# Minibinder variants against an Alcaligenaceae phage tail assembly protein

A proline at the start of a helix is the landmark of this site on the phage tail assembly protein from Alcaligenaceae. The binder is a helical miniprotein of 72 residues. Every structure and effect on binding described here comes from computation, not experiment.

Target sequence: MSDLDEDLFVSPEVIRRPVKLGDGKEREFHFRRYSGAVYSAHLAAAASRNPDVRETAIPHLVAASLCDEDGEPVLSVASACRLKPVVLAAFYTVVRELNEPRSEAAEKKA

Starting binder: SPEAERLIEELRRVRRDYQRGPSYQAGVDAALAANDIADEVRRVGTPEQLARLLREHGELMAEIERWDRASQ

Predicted structure:
Amino acid sequence: MSDLDEDLFVSPEVIRRPVKLGDGKEREFHFRRYSGAVYSAHLAAAASRNPDVRETAIPHLVAASLCDEDGEPVLSVASACRLKPVVLAAFYTVVRELNEPRSEAAEKKA
Amino acid sequence: SPEAERLIEELRRVRRDYQRGPSYQAGVDAALAANDIADEVRRVGTPEQLARLLREHGELMAEIERWDRASQ
Repeated sequence: MSDLDEDLFVSPEVIRRPVKLGDGKEREFHFRRYSGAVYSAHLAAAASRNPDVRETAIPHLVAASLCDEDGEPVLSVASACRLKPVVLAAFYTVVRELNEPRSEAAEKKA
Repeated sequence: SPEAERLIEELRRVRRDYQRGPSYQAGVDAALAANDIADEVRRVGTPEQLARLLREHGELMAEIERWDRASQ
């Protein structure tokens, strides 16, 4: 914290977002942004020569981000690996969106 | 929109790739790609193009779920 701006660090904010699950239903879930350490774990898994390890790459990010309303984790990496494929993809779409840098380009109009 | 037509064709490629090698991870990858494609067609496509895209998107999601259920 010494010489660095607090805006450089991951916010502890808990964000509530609807997620479309199978059957077209939407349910609200809580998310927080993942850390650089979690992102490093994700990258290491994605780069593995072992397909079982590669399959944990997205679960690492989802497990670190999905939480209760107080920000406490609700899903382990192992449990995230057992999510239905479409459910894991739906959670990851939200997680990725929340961790994208804000961009003035996203506010531009045609 | 020419961009939307290319995206619909890309969704069809995603589906063919999935069908060629179904697996848990292939399902995740296909669903993610399909979701990204749908978001872009919503941005650049006409209502007709979006409706066509969403119908095929739903078919792919159902395929992935059937495969996942059958592989249990």

The proline, target Pro85, is surrounded by Tyr24 and Val28 from binder helix 2 and Ile64 and Asp68 from helix 3. Next to it, target Val86 meets binder Ala31, Met61, Ile64 and Glu65. Each step alters the parent, meaning the best design so far, and is compared with it.

## Around target Pro85 and Val86

In step 1, E65F seems to diminish predicted affinity sharply. Binder Glu65 lies against target Val86, but with phenylalanine there the complex cannot be modelled reliably. A rigid ring may be too bulky for this spot, despite its hydrophobic neighbour. The parent stays.

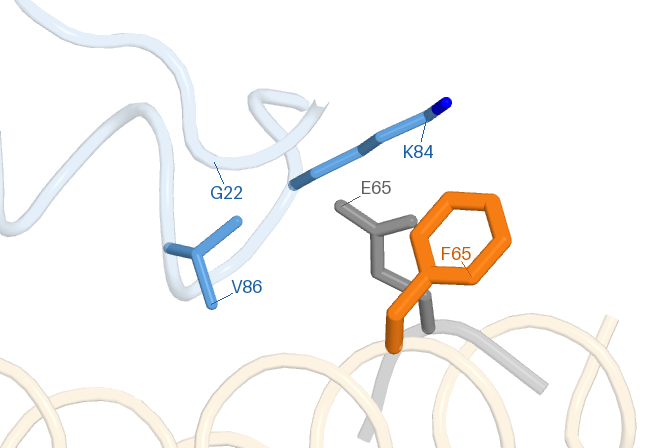
E65F near target Gly22, Lys84 and Val86, with the old side chain gray, the new one orange and target residues blue. The close-ups each come from a single predicted structure, whose polar contacts are dashed; the text follows the consensus of the predictions, so the two can differ.

Swap in E65Y and D68W at step 2, and the design ends up a far weaker predicted binder. The two acids touch target Val86 and Pro85, respectively, while the aromatic variant finds no convincing placement. Crowding along helix 3 is plausible, though neither replacement is isolated. Both are dropped.

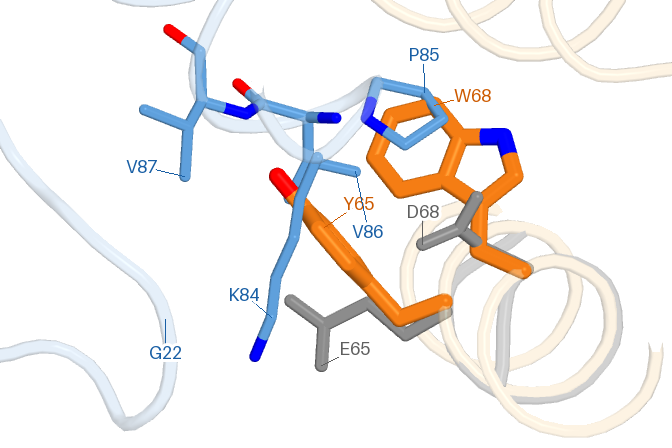
E65Y and D68W laid onto the parent's pose, near target Lys84, Pro85 and Val86.

Predicted outcome of A31L with D36F, step 3: a greatly destabilized complex. On helix 2, Ala31 sits against target Val86 and Asp36 forms a salt bridge with target Arg96. The discarded variant has no dependable pose. Leucine may overfill the alanine's space, and phenylalanine cannot pair with a charge as aspartate does.

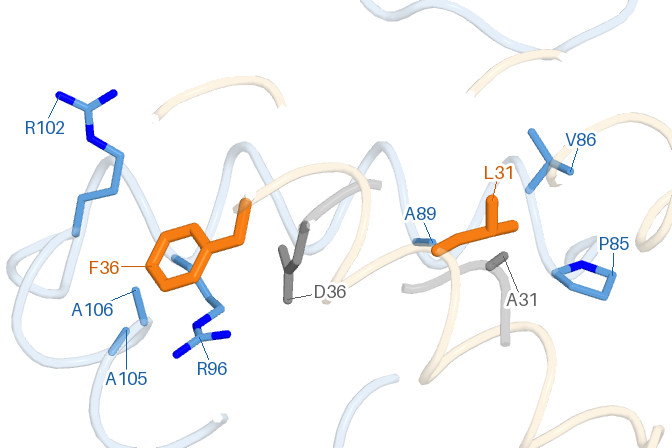
A31L and D36F with target Val86, Ala89 and Arg96.

## Along the target helix, from Val86 to Arg96

Should the binder carry L32E, as in step 4, its affinity is expected to fall. Leu32 on helix 2 covers target Ala89 and Tyr92, whereas glutamate leaves the binding mode uncertain. Burying a carboxylate on this largely nonpolar patch is probably costly, and leucine stays.

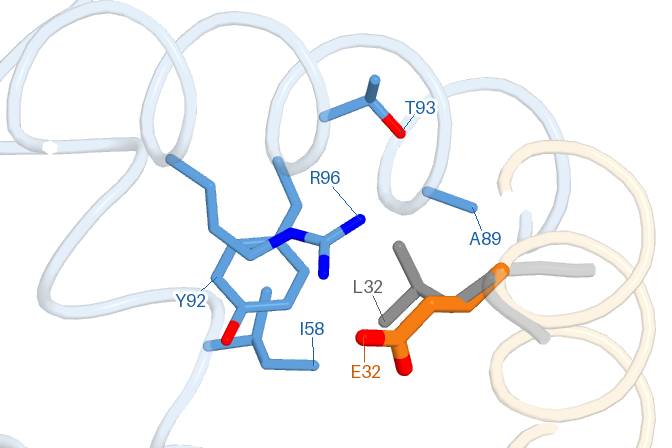
L32E facing target Ala89, Tyr92 and Thr93.

In step 5, D39I seems to enhance computed affinity. Asp39, further along helix 2, has no lasting target contact, and isoleucine only grazes target Thr93. Elsewhere, binder Asn35 gains a hydrogen bond to that threonine and binder Glu65 settles against target Gly22, so the benefit may be indirect. This variant becomes the parent.

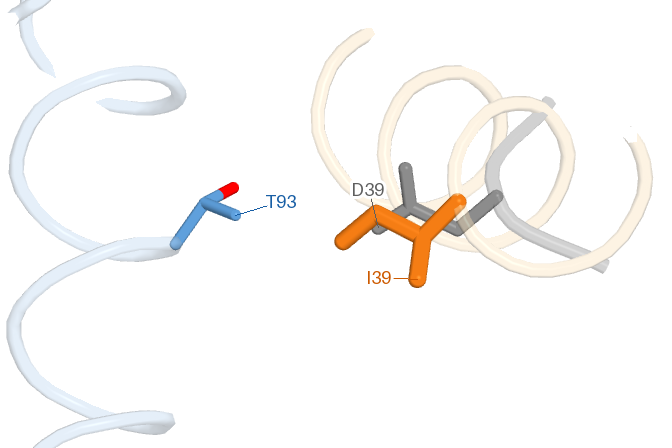
D39I beside target Thr93.

Step 6 swaps in I64F, and predicted binding ends up much weaker. Ile64 on helix 3 rests on both target Pro85 and Val86, and no reliable arrangement emerges with phenylalanine. Both side chains are hydrophobic, which points to size or shape as the problem. Isoleucine is kept.

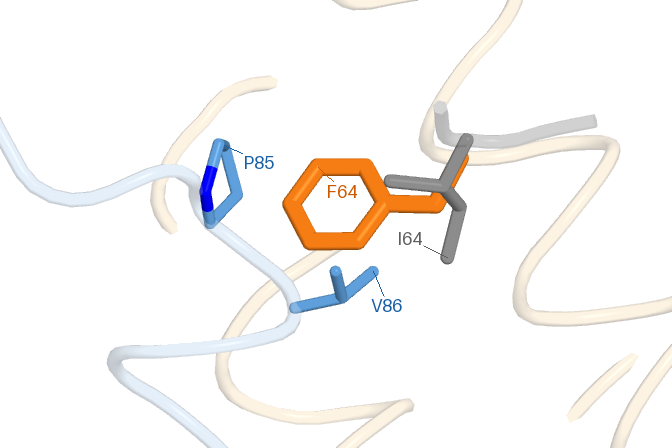
I64F with target Pro85 and Val86.

Modelled outcome of V28M with E65L, step 7: strong destabilization. Binder Val28 contacts target Pro85 and Leu88, while binder Glu65 contacts target Gly22 and Val86. The variant cannot be placed with confidence and is set aside. The longer methionine, the loss of polarity at position 65, or both could be responsible.

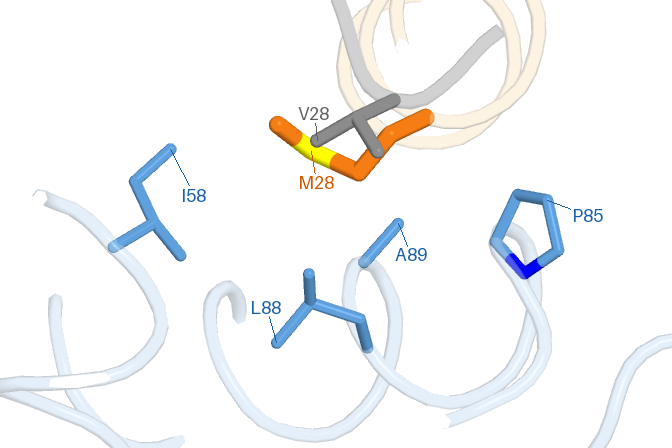
V28M among target Ile58, Pro85, Leu88 and Ala89.

If the binder carries L32I, in step 8, its predicted affinity rises. Isoleucine covers target Ala89 and Tyr92 just as leucine does, and binder Glu65 loses its contact with target Gly22. The contacts do not explain the gain, although branching nearer the backbone may fit the patch better. Ile32 joins Ile39 in the parent.

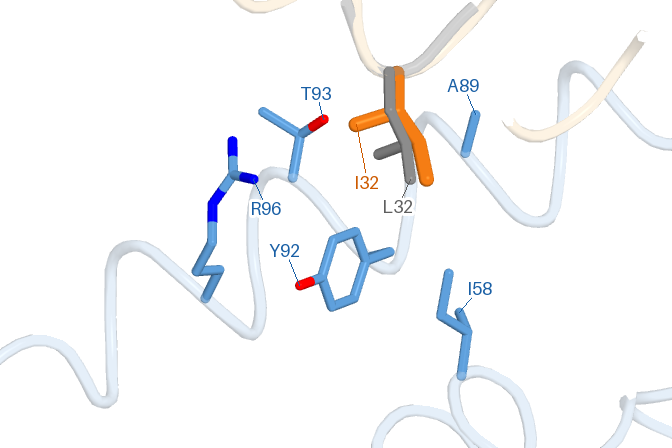
L32I facing target Ala89, Tyr92 and Thr93.

## The target loop before Pro85

In step 9, Y24L with D68M seems to diminish modelled affinity severely. Binder Tyr24 hydrogen-bonds to the backbone of target Cys81 and Leu83 and, like binder Asp68, leans on target Pro85. The variant has no trustworthy pose. A leucine side chain cannot make those bonds, though methionine may share the blame. Neither is retained.

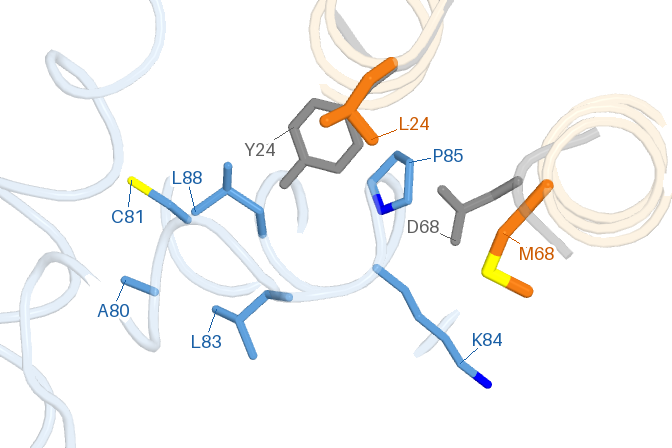
Y24L and D68M laid onto the parent's pose, near target Cys81, Leu83 and Pro85.

Swap in E65N at step 10, and the design is predicted to bind much like the parent. By now binder Glu65 only brushes target Val86, and asparagine makes similarly faint contact with target Gly22, Lys84 and Val86. The negative charge appears dispensable when a small polar group takes its place. The parent keeps glutamate.

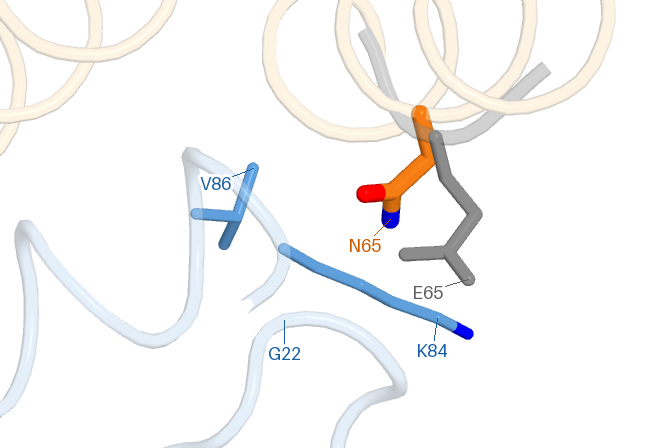
E65N near target Gly22, Lys84 and Val86.

Computed outcome of Y24D, step 11: a far less stable complex. Aspartate loses the hydrogen bonds to the backbone of target Cys81 and Leu83 and scarcely reaches Pro85. This single replacement suggests that tyrosine, which stays, suits the position because its ring covers the proline while carrying a hydroxyl out to the backbone.

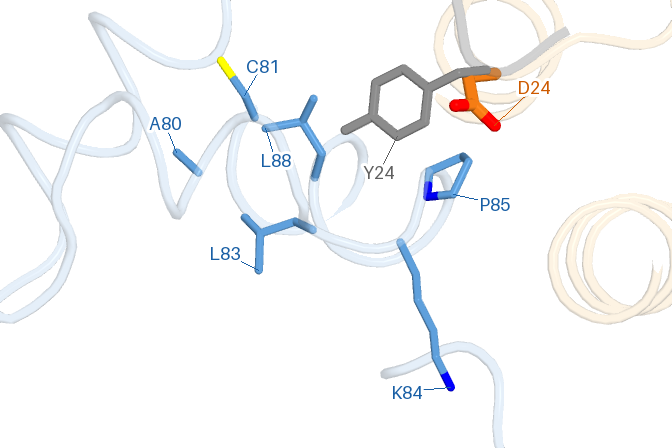
Y24D with target Cys81, Leu83 and Pro85.

Should the binder carry D68H and R69D, as in step 12, its affinity is predicted to rise. On helix 3, histidine keeps the aspartate's contact with target Pro85 and adds target Lys84. Position 69 has no steady partner before or after. The ring's broader surface may help, but so may the charge reversal near the target lysine. Both replacements enter the parent.

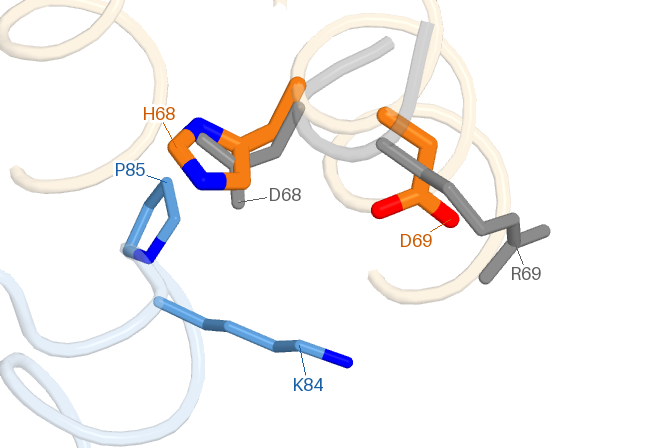
D68H and R69D near target Lys84 and Pro85.

## The contact faces of binder helices 2 and 3

In step 13, N35L seems to diminish predicted affinity greatly. Asn35 on helix 2 both touches target Thr93 and hydrogen-bonds to it. Leucine contacts target Ala89 instead, and binder Ala31 closes onto target Val86. The added nonpolar contact apparently cannot make up for the lost hold on the threonine, so asparagine remains.

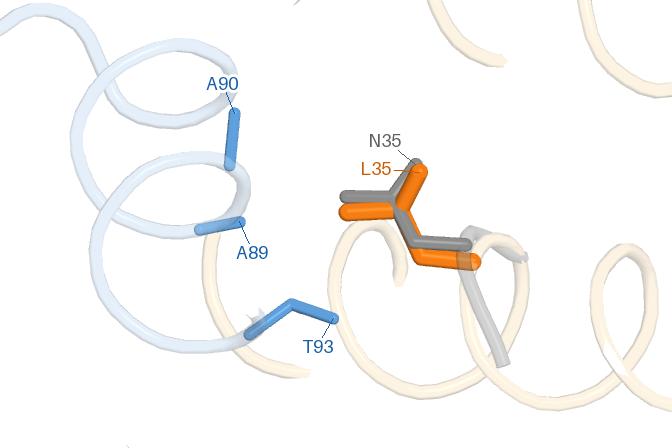
N35L with target Ala89, Ala90 and Thr93.

Swap in V28Y at step 14, and the result is a weaker predicted binder. Tyrosine keeps target Leu88 and reaches Ile58 and Ala89, but gives up Pro85. Binder Tyr24 and Glu65 gain contacts with target Lys84 and Gly22, respectively, and binder Asp69 forms a salt bridge with that lysine. A close fit on the proline may matter more than these additions. Valine stays.

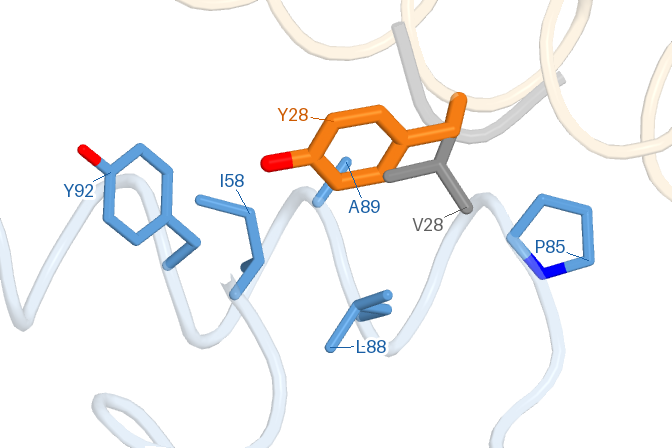
V28Y among target Ile58, Pro85, Leu88 and Ala89.

Expected outcome of Q25L with H68K, step 15: a heavily destabilized complex. Gln25 on helix 2 skims target Glu55, and leucine likewise only skims target Arg54 and Glu55. Lysine loses the histidine's contacts with target Lys84 and Pro85, perhaps through charge repulsion. Binder Asn35 also loses its packing against target Thr93, while binder Ala31 gains target Val86. Lysine is the likelier cause but is not tested alone, and both are dropped.

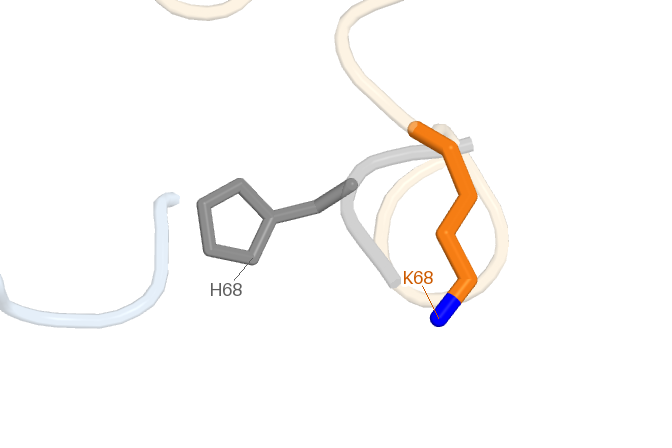
H68K with the old binder laid onto the new pose and no target residue close enough to draw.

With V28F and A31M, in step 16, computed affinity falls steeply. Binder Val28 fits against target Pro85 and Leu88, and binder Ala31 lightly touches target Val86 and Ala89. Enlarging both yields no credible pose, possibly because the bulk holds helix 2 away from the target. The parent is unchanged.

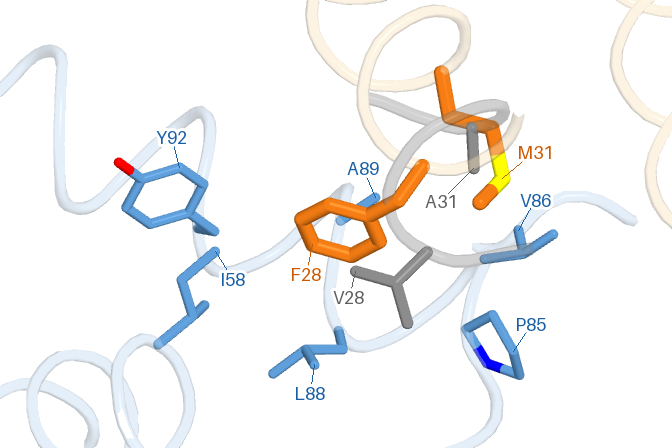
V28F and A31M with target Pro85, Val86, Leu88 and Ala89.

## The rim of the interface

In step 17, H68Y seems to leave predicted affinity about intact. Tyrosine lies against target Lys84 and Pro85 as histidine does, suggesting that either flat ring can supply the surface. Histidine is carried forward.

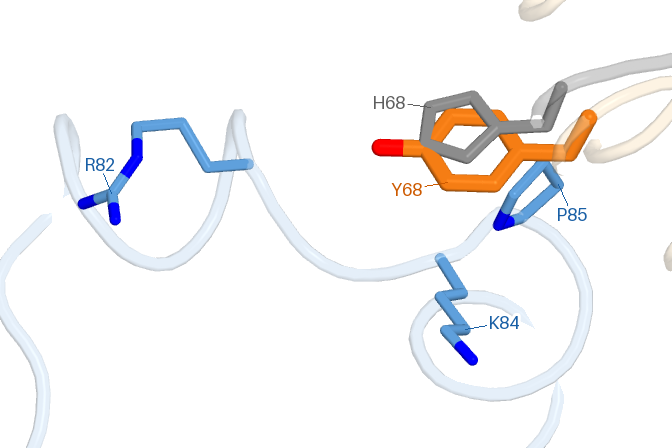
H68Y near target Arg82, Lys84 and Pro85.

Step 18 swaps in Q25Y and D36G, and modelled binding ends up weaker. Tyrosine turns a faint contact with target Glu55 into close packing and a backbone hydrogen bond, but glycine loses the salt bridge to target Arg96. That loss, or glycine's tendency to loosen a helix, may outweigh the new contacts. Neither replacement is kept.

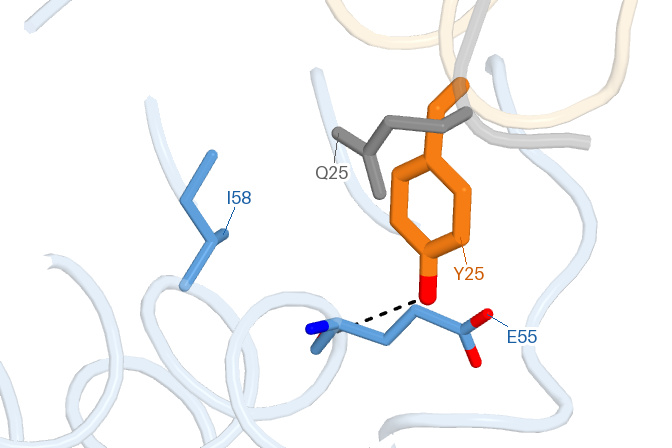
Q25Y with target Glu55 and Ile58.

Predicted outcome of A38E with H57K, step 19: stability is essentially unchanged. Neither Ala38 on helix 2 nor His57 on helix 3 steadily engages the target. Glutamate just reaches target Lys20 and the new lysine finds no partner, consistent with both positions being peripheral. The parent stands.

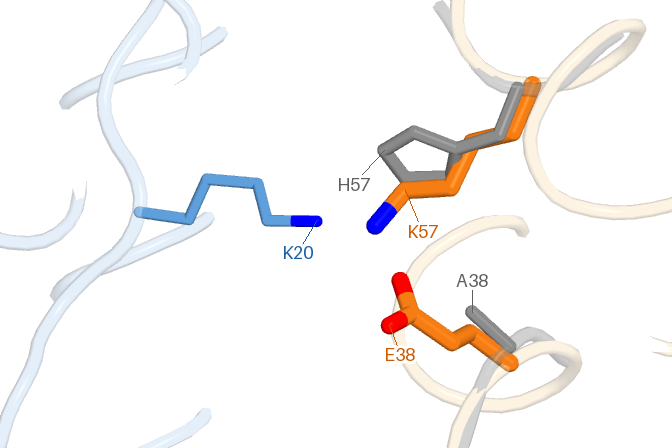
A38E and H57K with target Lys20.

## The whole interface

The best design is the parent from step 12. It carries L32I, D39I, D68H and R69D and is predicted to bind far better than the starting binder.

Final binder: SPEAERLIEELRRVRRDYQRGPSYQAGVDAAIAANDIAIEVRRVGTPEQLARLLREHGELMAEIERWHDASQ

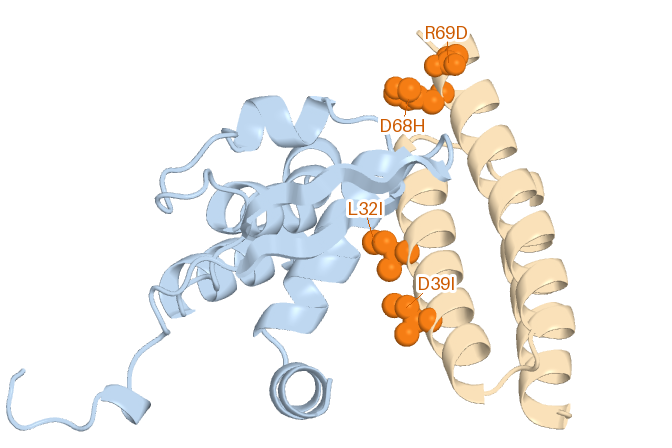
The final complex, with the target pale blue, the binder pale orange and side chains that differ from the start as orange spheres.

The predictions favor a binder that fits closely around target Pro85 and Val86. Binder Tyr24 supplies a ring and hydrogen bonds to the target backbone, while Val28, Met61 and Ile64 provide nonpolar packing. Histidine and tyrosine serve about equally at position 68, with Asp69 alongside. Further along the target helix, the favored pairings are binder Ile32 on target Ala89 and Tyr92, binder Asn35 with target Thr93, and probably binder Asp36 with target Arg96. Isoleucine is preferred to aspartate at binder position 39.

On the binder, the predictions argue against aromatic bulk at positions 28, 64 and 65, an acid at 24 or 32, and leucine in place of the amide at 35. Larger residues at 31, loss of the acid at 36 and lysine at 68 also look unfavorable, though that evidence comes only from paired replacements.